Substitutions in a nanobody against a Leptospira YokE-like PH domain-containing protein

The target was a YokE-like PH domain-containing protein from Leptospira, possibly a single domain of it: MNHSIEESARKRIEREAKSLIKYGYGTVCSEKENELGLCLFHYKQKDKSLYLRTRGLEWGSEKVFFKEIEKVGFASLKEITLLGAKAARKEMDIELSMQNGNRIKLTFPFPVFSILATLLHQLAELSKSSPENHK

The starting nanobody, numbered sequentially rather than by an antibody scheme: QVQLQESGGGLVQAGGSLRLSCAASGYPFSLLLFGWYRQAPGKEREFVAAIDLSSDTTYADSVKGRFTISRDNAKNTVYLQMNSLKPEDTAVYYCAAFRLGLGLTEYWGQGTQVTVSS

Folding the sequences together gives this model.
């Protein structure tokens, strides 16, 4: 991921993280930089942590670069469309389809799921395309 | 906020086809999930088909293999292609959009009548 795309990703992540933290979901991350970049957001779901960084994310022991995400899927699409507003009371799954064929499932309370699924979709698209293709 | 306008309904003989369209405005189209629902007289509204941000789809069992939901992000339009229509498919068809945020916001069209004669 080039530096200009990474800076765009950082701004988007910081904006959404601020929103989640304001509403009681997660904290600003203090972990040291690693191969996925600067740590921007931490959310602990039961015994498993999400770390959101400038170039990717960690979910438990999984490390995921945004540029390696082929598609962000909503494993619970039917539930969302059947439940409507009641879906907001449920934990929902994000399914990451990786370019190498692997699949990674992340499960969150609806507000975290909702914001992250949209954010990860946008970051995956940004990482695969020139920014001018998204104007 | 989000406005939805359905079109393409009408009268068709059993075995025929129709294509429904749903034009969406008022929010970035690529950030919405969409669904088609239907309601026959005297019945509860039922799910027909849905499509997510990545164009993955799901269908009610009663329409699998006959109906196809699709989206055209360039035209801000969602489609429902309905083939091999049966009298049991007669209903008002509704387009719905779902906006993801801290909660889920639903938007509904006014509906379009589909009548399948035997």
């Amino acid at each position: 991921m080039n530096h200009s795309i990474e800076e765009s990703a950082r701004k988007r992540i910081e904006r959404e993280a601020k929103s989640l933290i304001k509403y009681g979901y997660g904290t600003v991350c203090s972990e040291k930089e690693n191969e996925l970049g600067l740590c921007l957001f931490h959310y602990k779901q039961k015994d498993k942590s999400l770390y959101l960084r400038t170039r990717g994310l960690e979910w438990g022991s999984e490390k995921v670069f945004f540029k390696e995400i082929e598609k962000v899927g909503f494993a619970s699409l039917k539930e969302i469309t059947l439940l409507g507003a009641k879906a907001a009371r449920k934990e929902m799954d994000i399914e990451l389809s990786m370019q190498n064929g692997n699949r990674i499932k992340l499960t969150f309370p609806f507000p975290v799921f909702s914001i992250l699924a949209t954010l990860l979709h946008q970051l995956a698209e940004l990482s695969k395309s020139s920014p001018e293709n998204h104007k | 906020q989000v406005q939805l306008q359905e079109s393409g309904g009408g009268l068709v003989q059993a075995g025929g086809s129709l294509r429904l369209s749903c034009a969406a405005s008022g929010y970035p189209f690529s950030l919405l999930l969409f669904g088609w629902y239907r309601q026959a007289p005297g019945k509860e509204r039922e799910f027909v088909a849905a499509i997510d941000l990545s164009s993955d789809t799901t269908y009610a069992d009663s329409v699998k293999g006959r109906f196809t939901i699709s989206r055209d992000n360039a035209k801000n339009t969602v489609y429902l292609q309905m083939n091999s229509l049966k009298p049991e498919d007669t209903a008002v068809y509704y387009c719905a959009a779902f906006r993801l945020g801290l909660g889920l916001t639903e938007y509904w069209g006014q509906g379009t009548q589909v009548t399948v004669s035997s």

All structures and binding outcomes here were computed predictions, not measurements.

The first step, L100I in CDR3, ranked far worse than the starting design. The binder's Leu100 had rested against the target's Phe74 and Ser114, but with isoleucine the complex could not be modelled reliably. The two side chains are similar in size and greasiness, so shape probably mattered: isoleucine branches nearer the backbone.

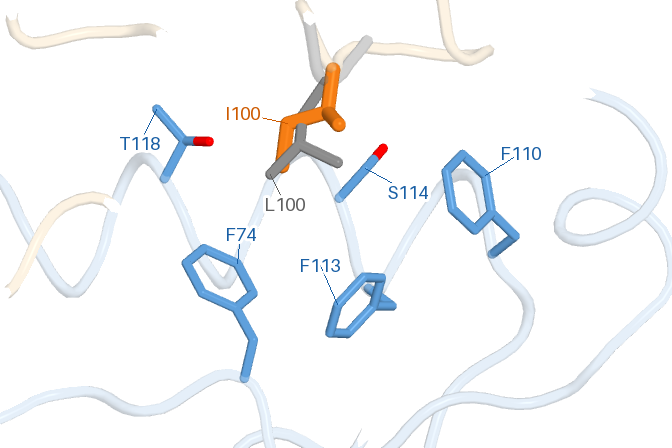
L100I, with the old side chain in gray, the new one in orange and target residues, including Phe74 and Ser114, in blue. In every panel, a dashed line is a polar contact in that particular model; some don't hold up in repeat predictions, and the text doesn't count them.

Combining T57A and T58S in CDR2 with L100G also ranked far worse, leaving no dependable binding geometry. In the parent, Thr57 only grazed the target's Leu77, while Thr58 lay against Leu77 and Lys78. Removing the Leu100 side chain was a plausible cause, though all three substitutions stripped away carbon and their effects could not be separated.

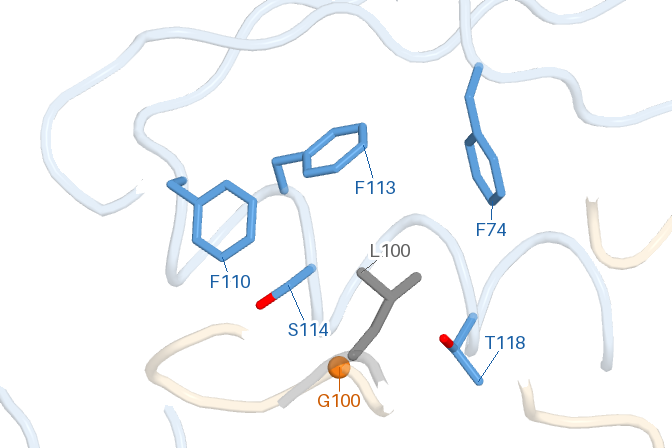
L100G near the target's Phe74, Phe113 and Ser114.

D52L and D56Q in CDR2, with G103F in CDR3, left the ranking about the same. Leu52 kept the aspartate's contacts with the target's Phe74 and Leu77 and added Gly73, while Phe103 reached the target's Tyr23. Neutral Gln56 gave up the salt bridge to the target's Lys71. Gains and losses may have cancelled, and the parent was kept.

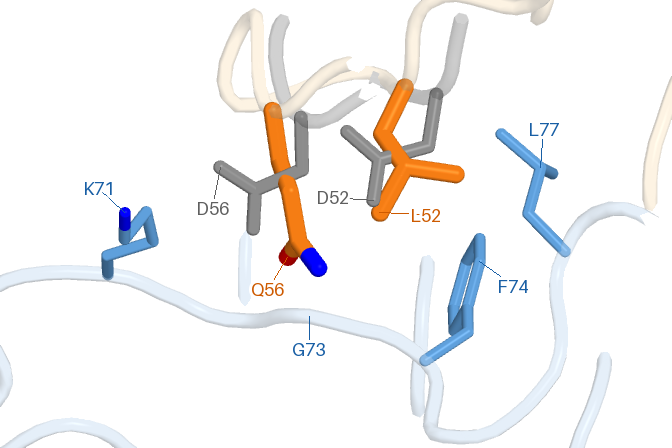
D52L and D56Q beside the target's Lys71, Gly73, Phe74 and Leu77.

With L53W in CDR2, the design ranked better. Leucine had touched the target's Phe74 and His121. Tryptophan kept both, extended to Ala117 and Thr118, and formed a hydrogen bond to the backbone of Val72. Its broad ring and NH donor appeared to suit a site where a helix face meets a strand's exposed backbone. This design became the parent.

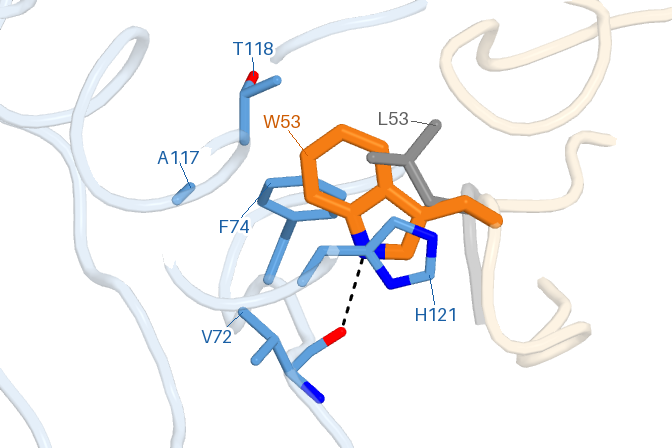
L53W among the target's Val72, Phe74, Ala117, Thr118 and His121.

A step joining L33I in CDR1, W53L in CDR2 and T105N in CDR3 ranked worse. Ile33 met the target's Phe74 just as leucine had, and position 105 made no lasting contact in either form. Leu53 lost the hydrogen bond to the target's Val72 and the reach to Ala117 and Thr118, making it the likeliest cause.

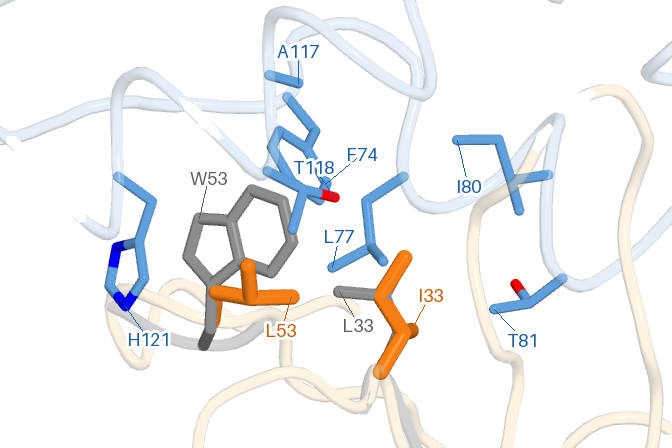
W53L and L33I with the target's Phe74, Leu77, Thr118 and His121.

G101A in CDR3 ranked better and was carried forward alongside Trp53. Alanine retained glycine's backbone hydrogen bond to the target's Ser114 and added one to the backbone of Ile115. The backbones of the binder's Leu100 and Gly103 also gained bonds, to the target's Thr118 and Ser114 respectively, although some contacts elsewhere lapsed. Since alanine is less flexible than glycine, it may have steadied the loop against this helix.

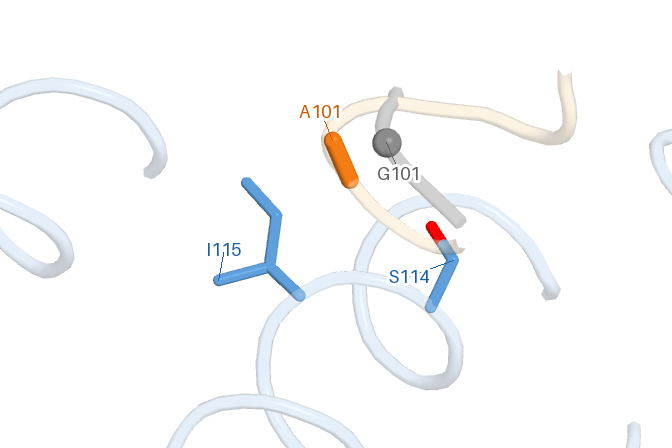
G101A next to the target's Ser114 and Ile115.

The CDR2 substitution I51F ranked far worse. Both side chains only brushed the target's Leu77, and although the binder's Asp52 lost its contact with that residue, the interface changes hardly explained so large a drop. Position 51 usually faces into a nanobody's core, so the ring may have disturbed the loop's support.

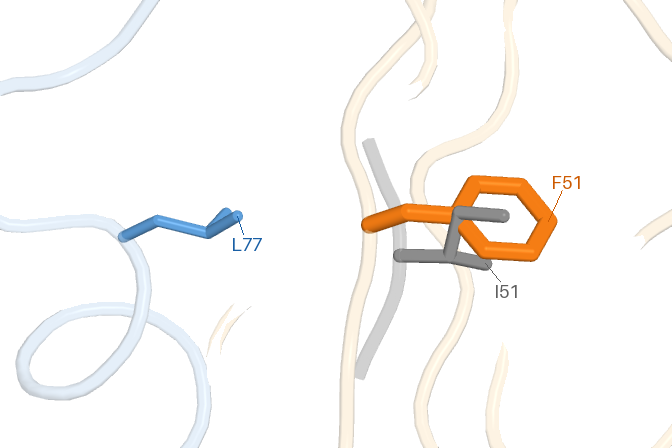
I51F near the target's Leu77.

W53F ranked far worse than the parent. Phenylalanine still touched the target's Phe74, Ala117, Thr118 and His121, but had no donor for the Val72 backbone. The binder's Ser54 picked up a bond there, while Gly103 lost its bond to the target's Ser114. An aromatic ring alone was evidently insufficient, suggesting that tryptophan's NH, its larger surface or both mattered.

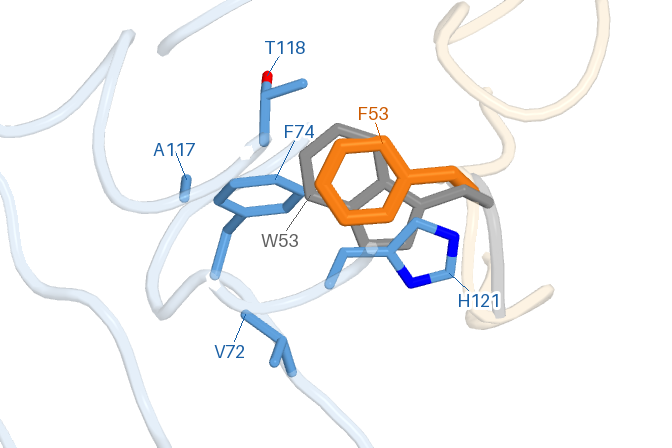
W53F with the target's Val72, Phe74, Thr118 and His121.

Three CDR3 substitutions together, L100T, G103Y and L104F, ranked far worse. Thr100 added a hydrogen bond to the target's Thr118 but lost leucine's contacts with Phe74 and Phe113. Tyr103 gave up glycine's backbone bond to the target's Ser114, and Phe104 added Ile80 to its contacts with Gly84 and Phe110. The blame could not be assigned, but the result fitted the earlier losses when Leu100 was replaced.

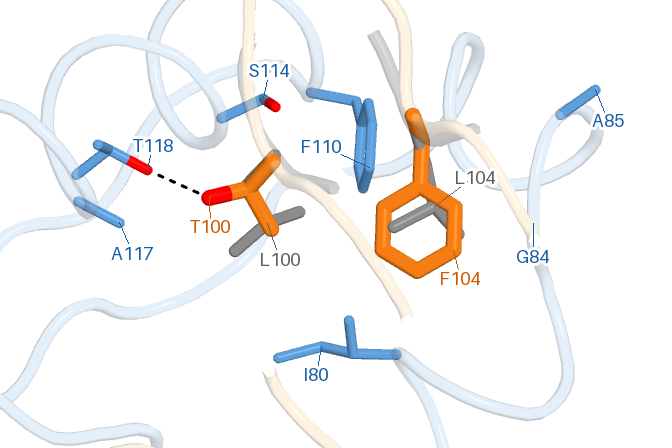
L100T and L104F with the target's Ile80, Gly84, Phe110, Ser114 and Thr118.

E106F in CDR3 made no real difference to the ranking and was not kept. Glutamate had lain against the target's Gly84, and phenylalanine touched Thr81 as well. The binder's Ala101 lost its backbone bonds while Leu102 gained one to the target's Ser114. Position 106 seemed to need neither its charge nor a ring.

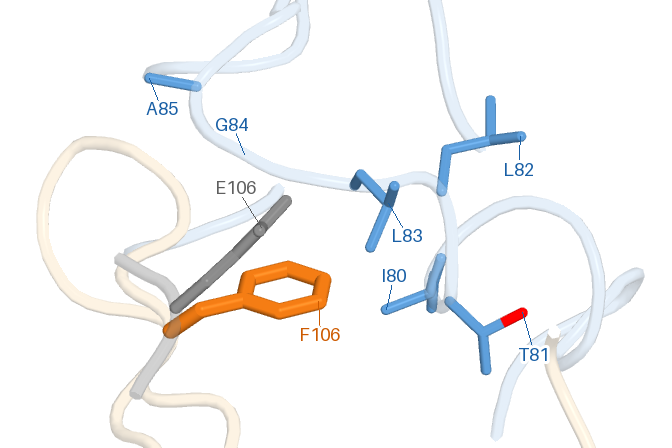
E106F beside the target's Thr81, Gly84 and Ala85.

The design carrying S54W in CDR2 ranked far worse. Serine had touched the target's Lys71, and tryptophan added His121, Glu125 and a hydrogen bond to the Val72 backbone. Ala101 in the binder lost its backbone bonds, but that had happened harmlessly with E106F, so the contacts did not explain the fall. A second bulky ring beside Trp53 may have fitted poorly among these charged neighbours.

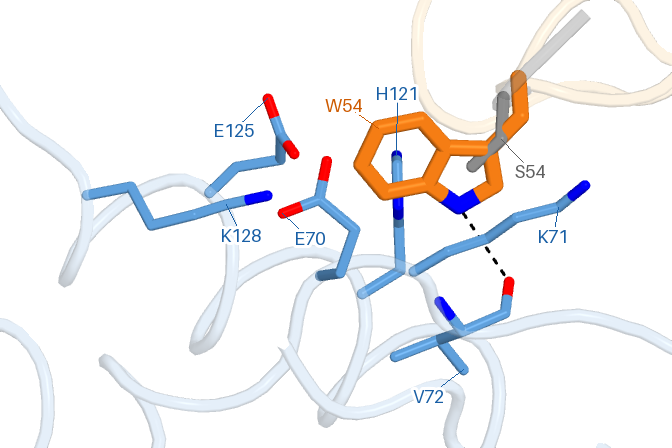
S54W near the target's Lys71, Val72, His121 and Glu125.

I51M ranked worse. Methionine, like isoleucine, made only glancing contact with the target's Leu77, and the rest of the interface offered no explanation. Together with I51F, this suggested that isoleucine's compact, branched shape mattered within the binder itself.

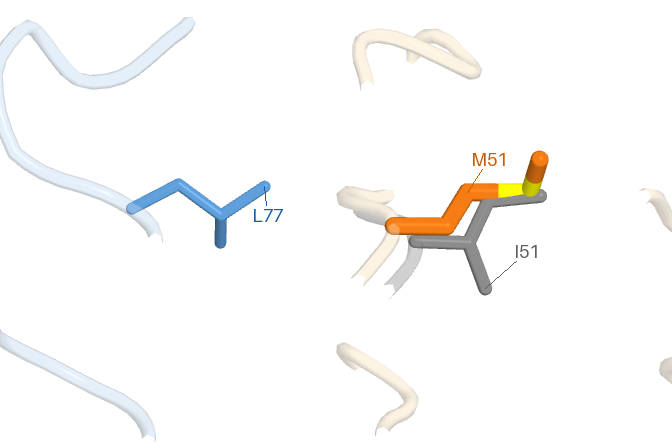
I51M near the target's Leu77.

Made on its own, W53L ranked far worse. Leucine reached the target's Phe74, Thr118 and His121, but lost Ala117 and the hydrogen bond to Val72. As with phenylalanine, a bond from the binder's Ser54 to the same target residue did not make up the difference, reinforcing the case for tryptophan.

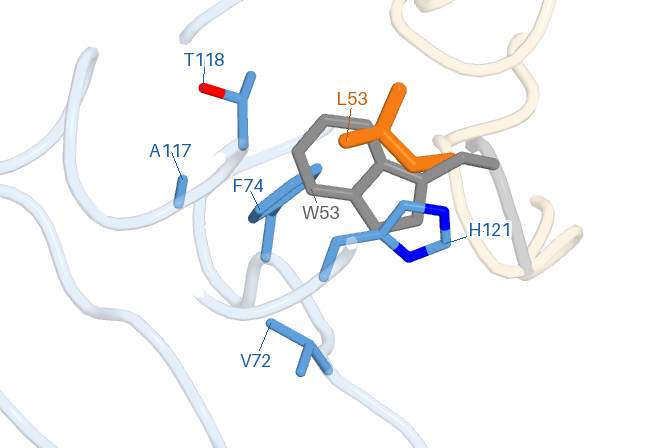
W53L with the target's Val72, Phe74, Ala117 and His121.

The ranking held about level with L102M in CDR3. Leucine had sat against the target's Tyr23 and Ile115, and the longer methionine also reached Leu20 and Pro111. Its backbone bonded to the target's Ser114 as the binder's Ala101 lost its backbone bonds. Wider coverage of this hydrophobic patch brought no clear predicted gain, so the parent stayed.

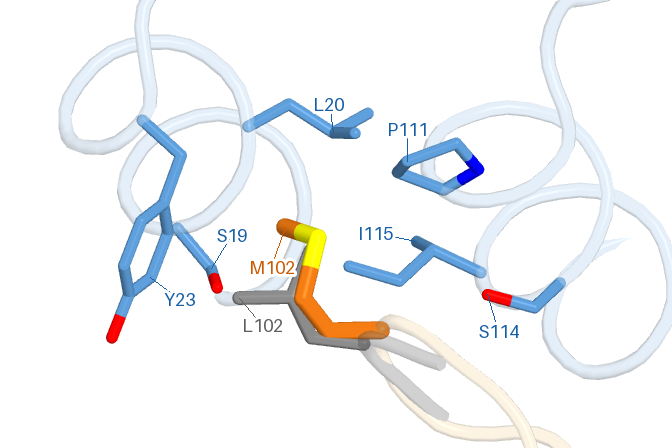
L102M among the target's Leu20, Tyr23, Pro111 and Ile115.

L33V in CDR1, combined with A101R and L104W in CDR3, ranked worse. Val33 still met the target's Phe74. Arg101 traded alanine's backbone bonds for a salt bridge to the target's Glu16 and a hydrogen bond to Ser19, and Trp104 added Ile80 and Thr81 to leucine's contacts. The two large side chains may have been awkward for the loop, but no substitution could be singled out.

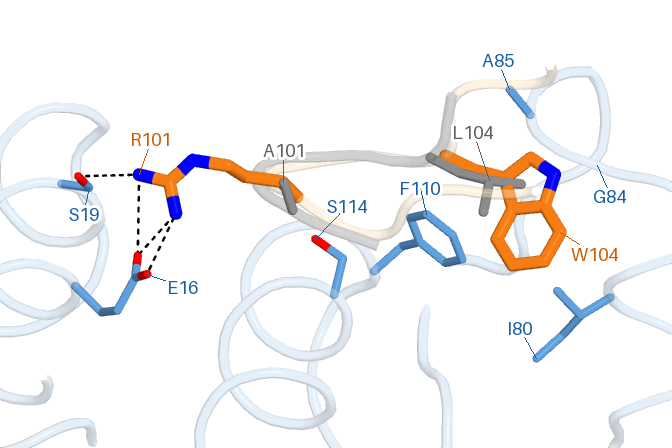
L104W and A101R with the target's Glu16, Ser19, Ile80 and Phe110.

L102I ranked about the same as the parent, which was retained. Isoleucine preserved the contacts with the target's Tyr23 and Ile115 and added Pro111. Unlike position 100, this site appeared to accept medium-sized hydrophobic side chains of varied shape.

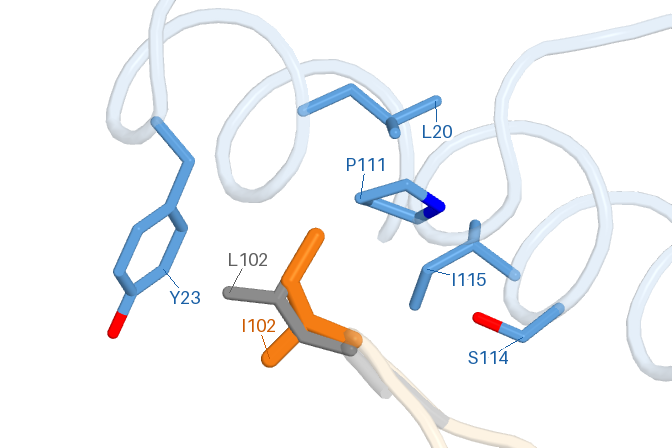
L102I against the target's Tyr23, Pro111 and Ile115.

A50W, at the start of CDR2, ranked worse. Alanine had touched the target's Leu77, and tryptophan spread onto Lys78 and Thr81. However, the binder's framework Tyr37 lost its hydrogen bond to the Thr81 backbone, and its Phe47 and Asp52 lost contact with Lys78 and Leu77 respectively. The ring probably pushed its neighbours off this target helix.

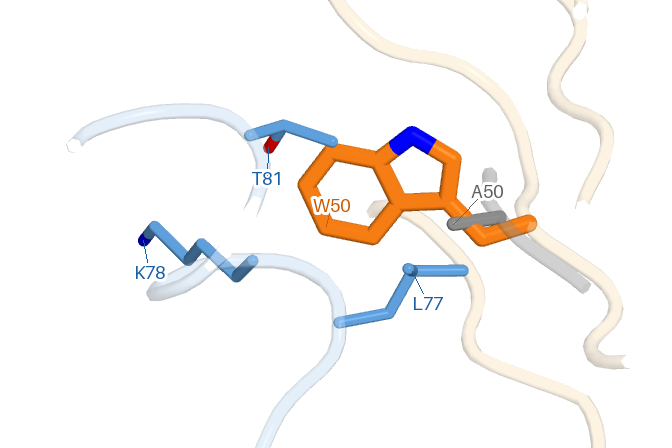
A50W against the target's Leu77, Lys78 and Thr81.

S54N in CDR2, with L102M and L104R in CDR3, ranked better, and all three were kept. Asn54 stayed against the target's Lys71 and added a hydrogen bond to the Val72 backbone. Met102 repeated its wider contacts, with Ala101 again losing its backbone bonds. Where leucine had touched the target's Gly84 and Phe110, Arg104 lay along Ile80 and Phe110 and bonded to the backbones of Ile80, Leu82 and Gly84. Arginine's donors are well suited to the free carbonyls at the end of a helix. The binder's framework Tyr37 and Trp108 also gained contact with the target's Leu83. Because L102M alone had changed little, the benefit probably involved Asn54, Arg104 or the combination.

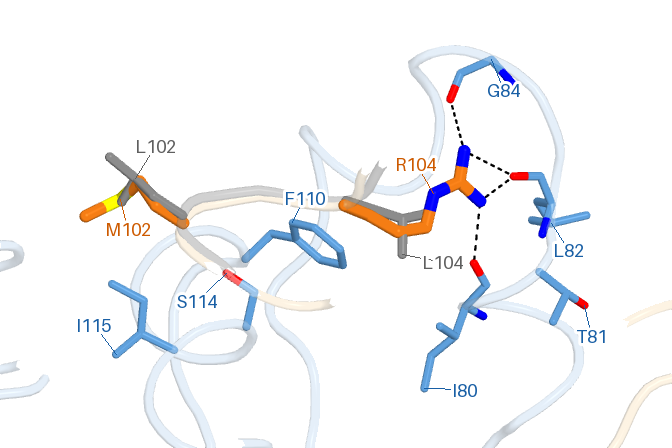
L102M and L104R with the target's Ile80, Leu82, Gly84, Phe110 and Ile115.

The best design overall carried L53W, S54N, G101A, L102M and L104R, and ranked far better than the start, with a confidently predicted interface: QVQLQESGGGLVQAGGSLRLSCAASGYPFSLLLFGWYRQAPGKEREFVAAIDWNSDTTYADSVKGRFTISRDNAKNTVYLQMNSLKPEDTAVYYCAAFRLAMGRTEYWGQGTQVTVSS

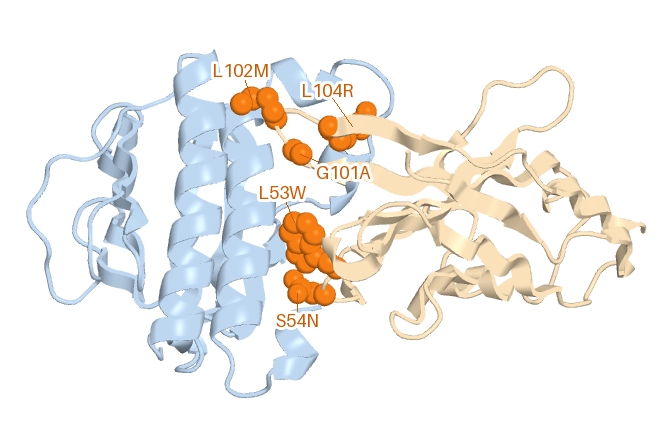
The final complex, with the target in pale blue, the binder in pale orange and the side chains changed from the start as orange spheres.

The predictions favored a binder that covered the target's hydrophobic surface around Phe74 while supplying hydrogen bonds to its exposed backbone. The clearest preferences were tryptophan at binder position 53, spanning the target's Val72, Phe74 and His121, and leucine at 100, against Phe74 and Ser114. Alanine was preferred to glycine at 101, although its own backbone bonds proved dispensable. Position 102 accepted leucine, isoleucine or methionine against the target's Tyr23 and Ile115. Polar donors at 54 and 104, asparagine and arginine, were favored as part of a combination and were never tested singly.

The models also favored keeping the binder's Ile51 and a small Ala50, which left Tyr37 and Phe47 in contact with the target helix bearing Lys78 and Thr81. They argued against tryptophan at 50 or 54, phenylalanine or methionine at 51, leucine or phenylalanine at 53, and shortening or reshaping Leu100. Extra contacts from added bulk were often no help to predicted binding, and the enlargements that were kept preserved or gained hydrogen bonds to the target while fitting the surface beside them.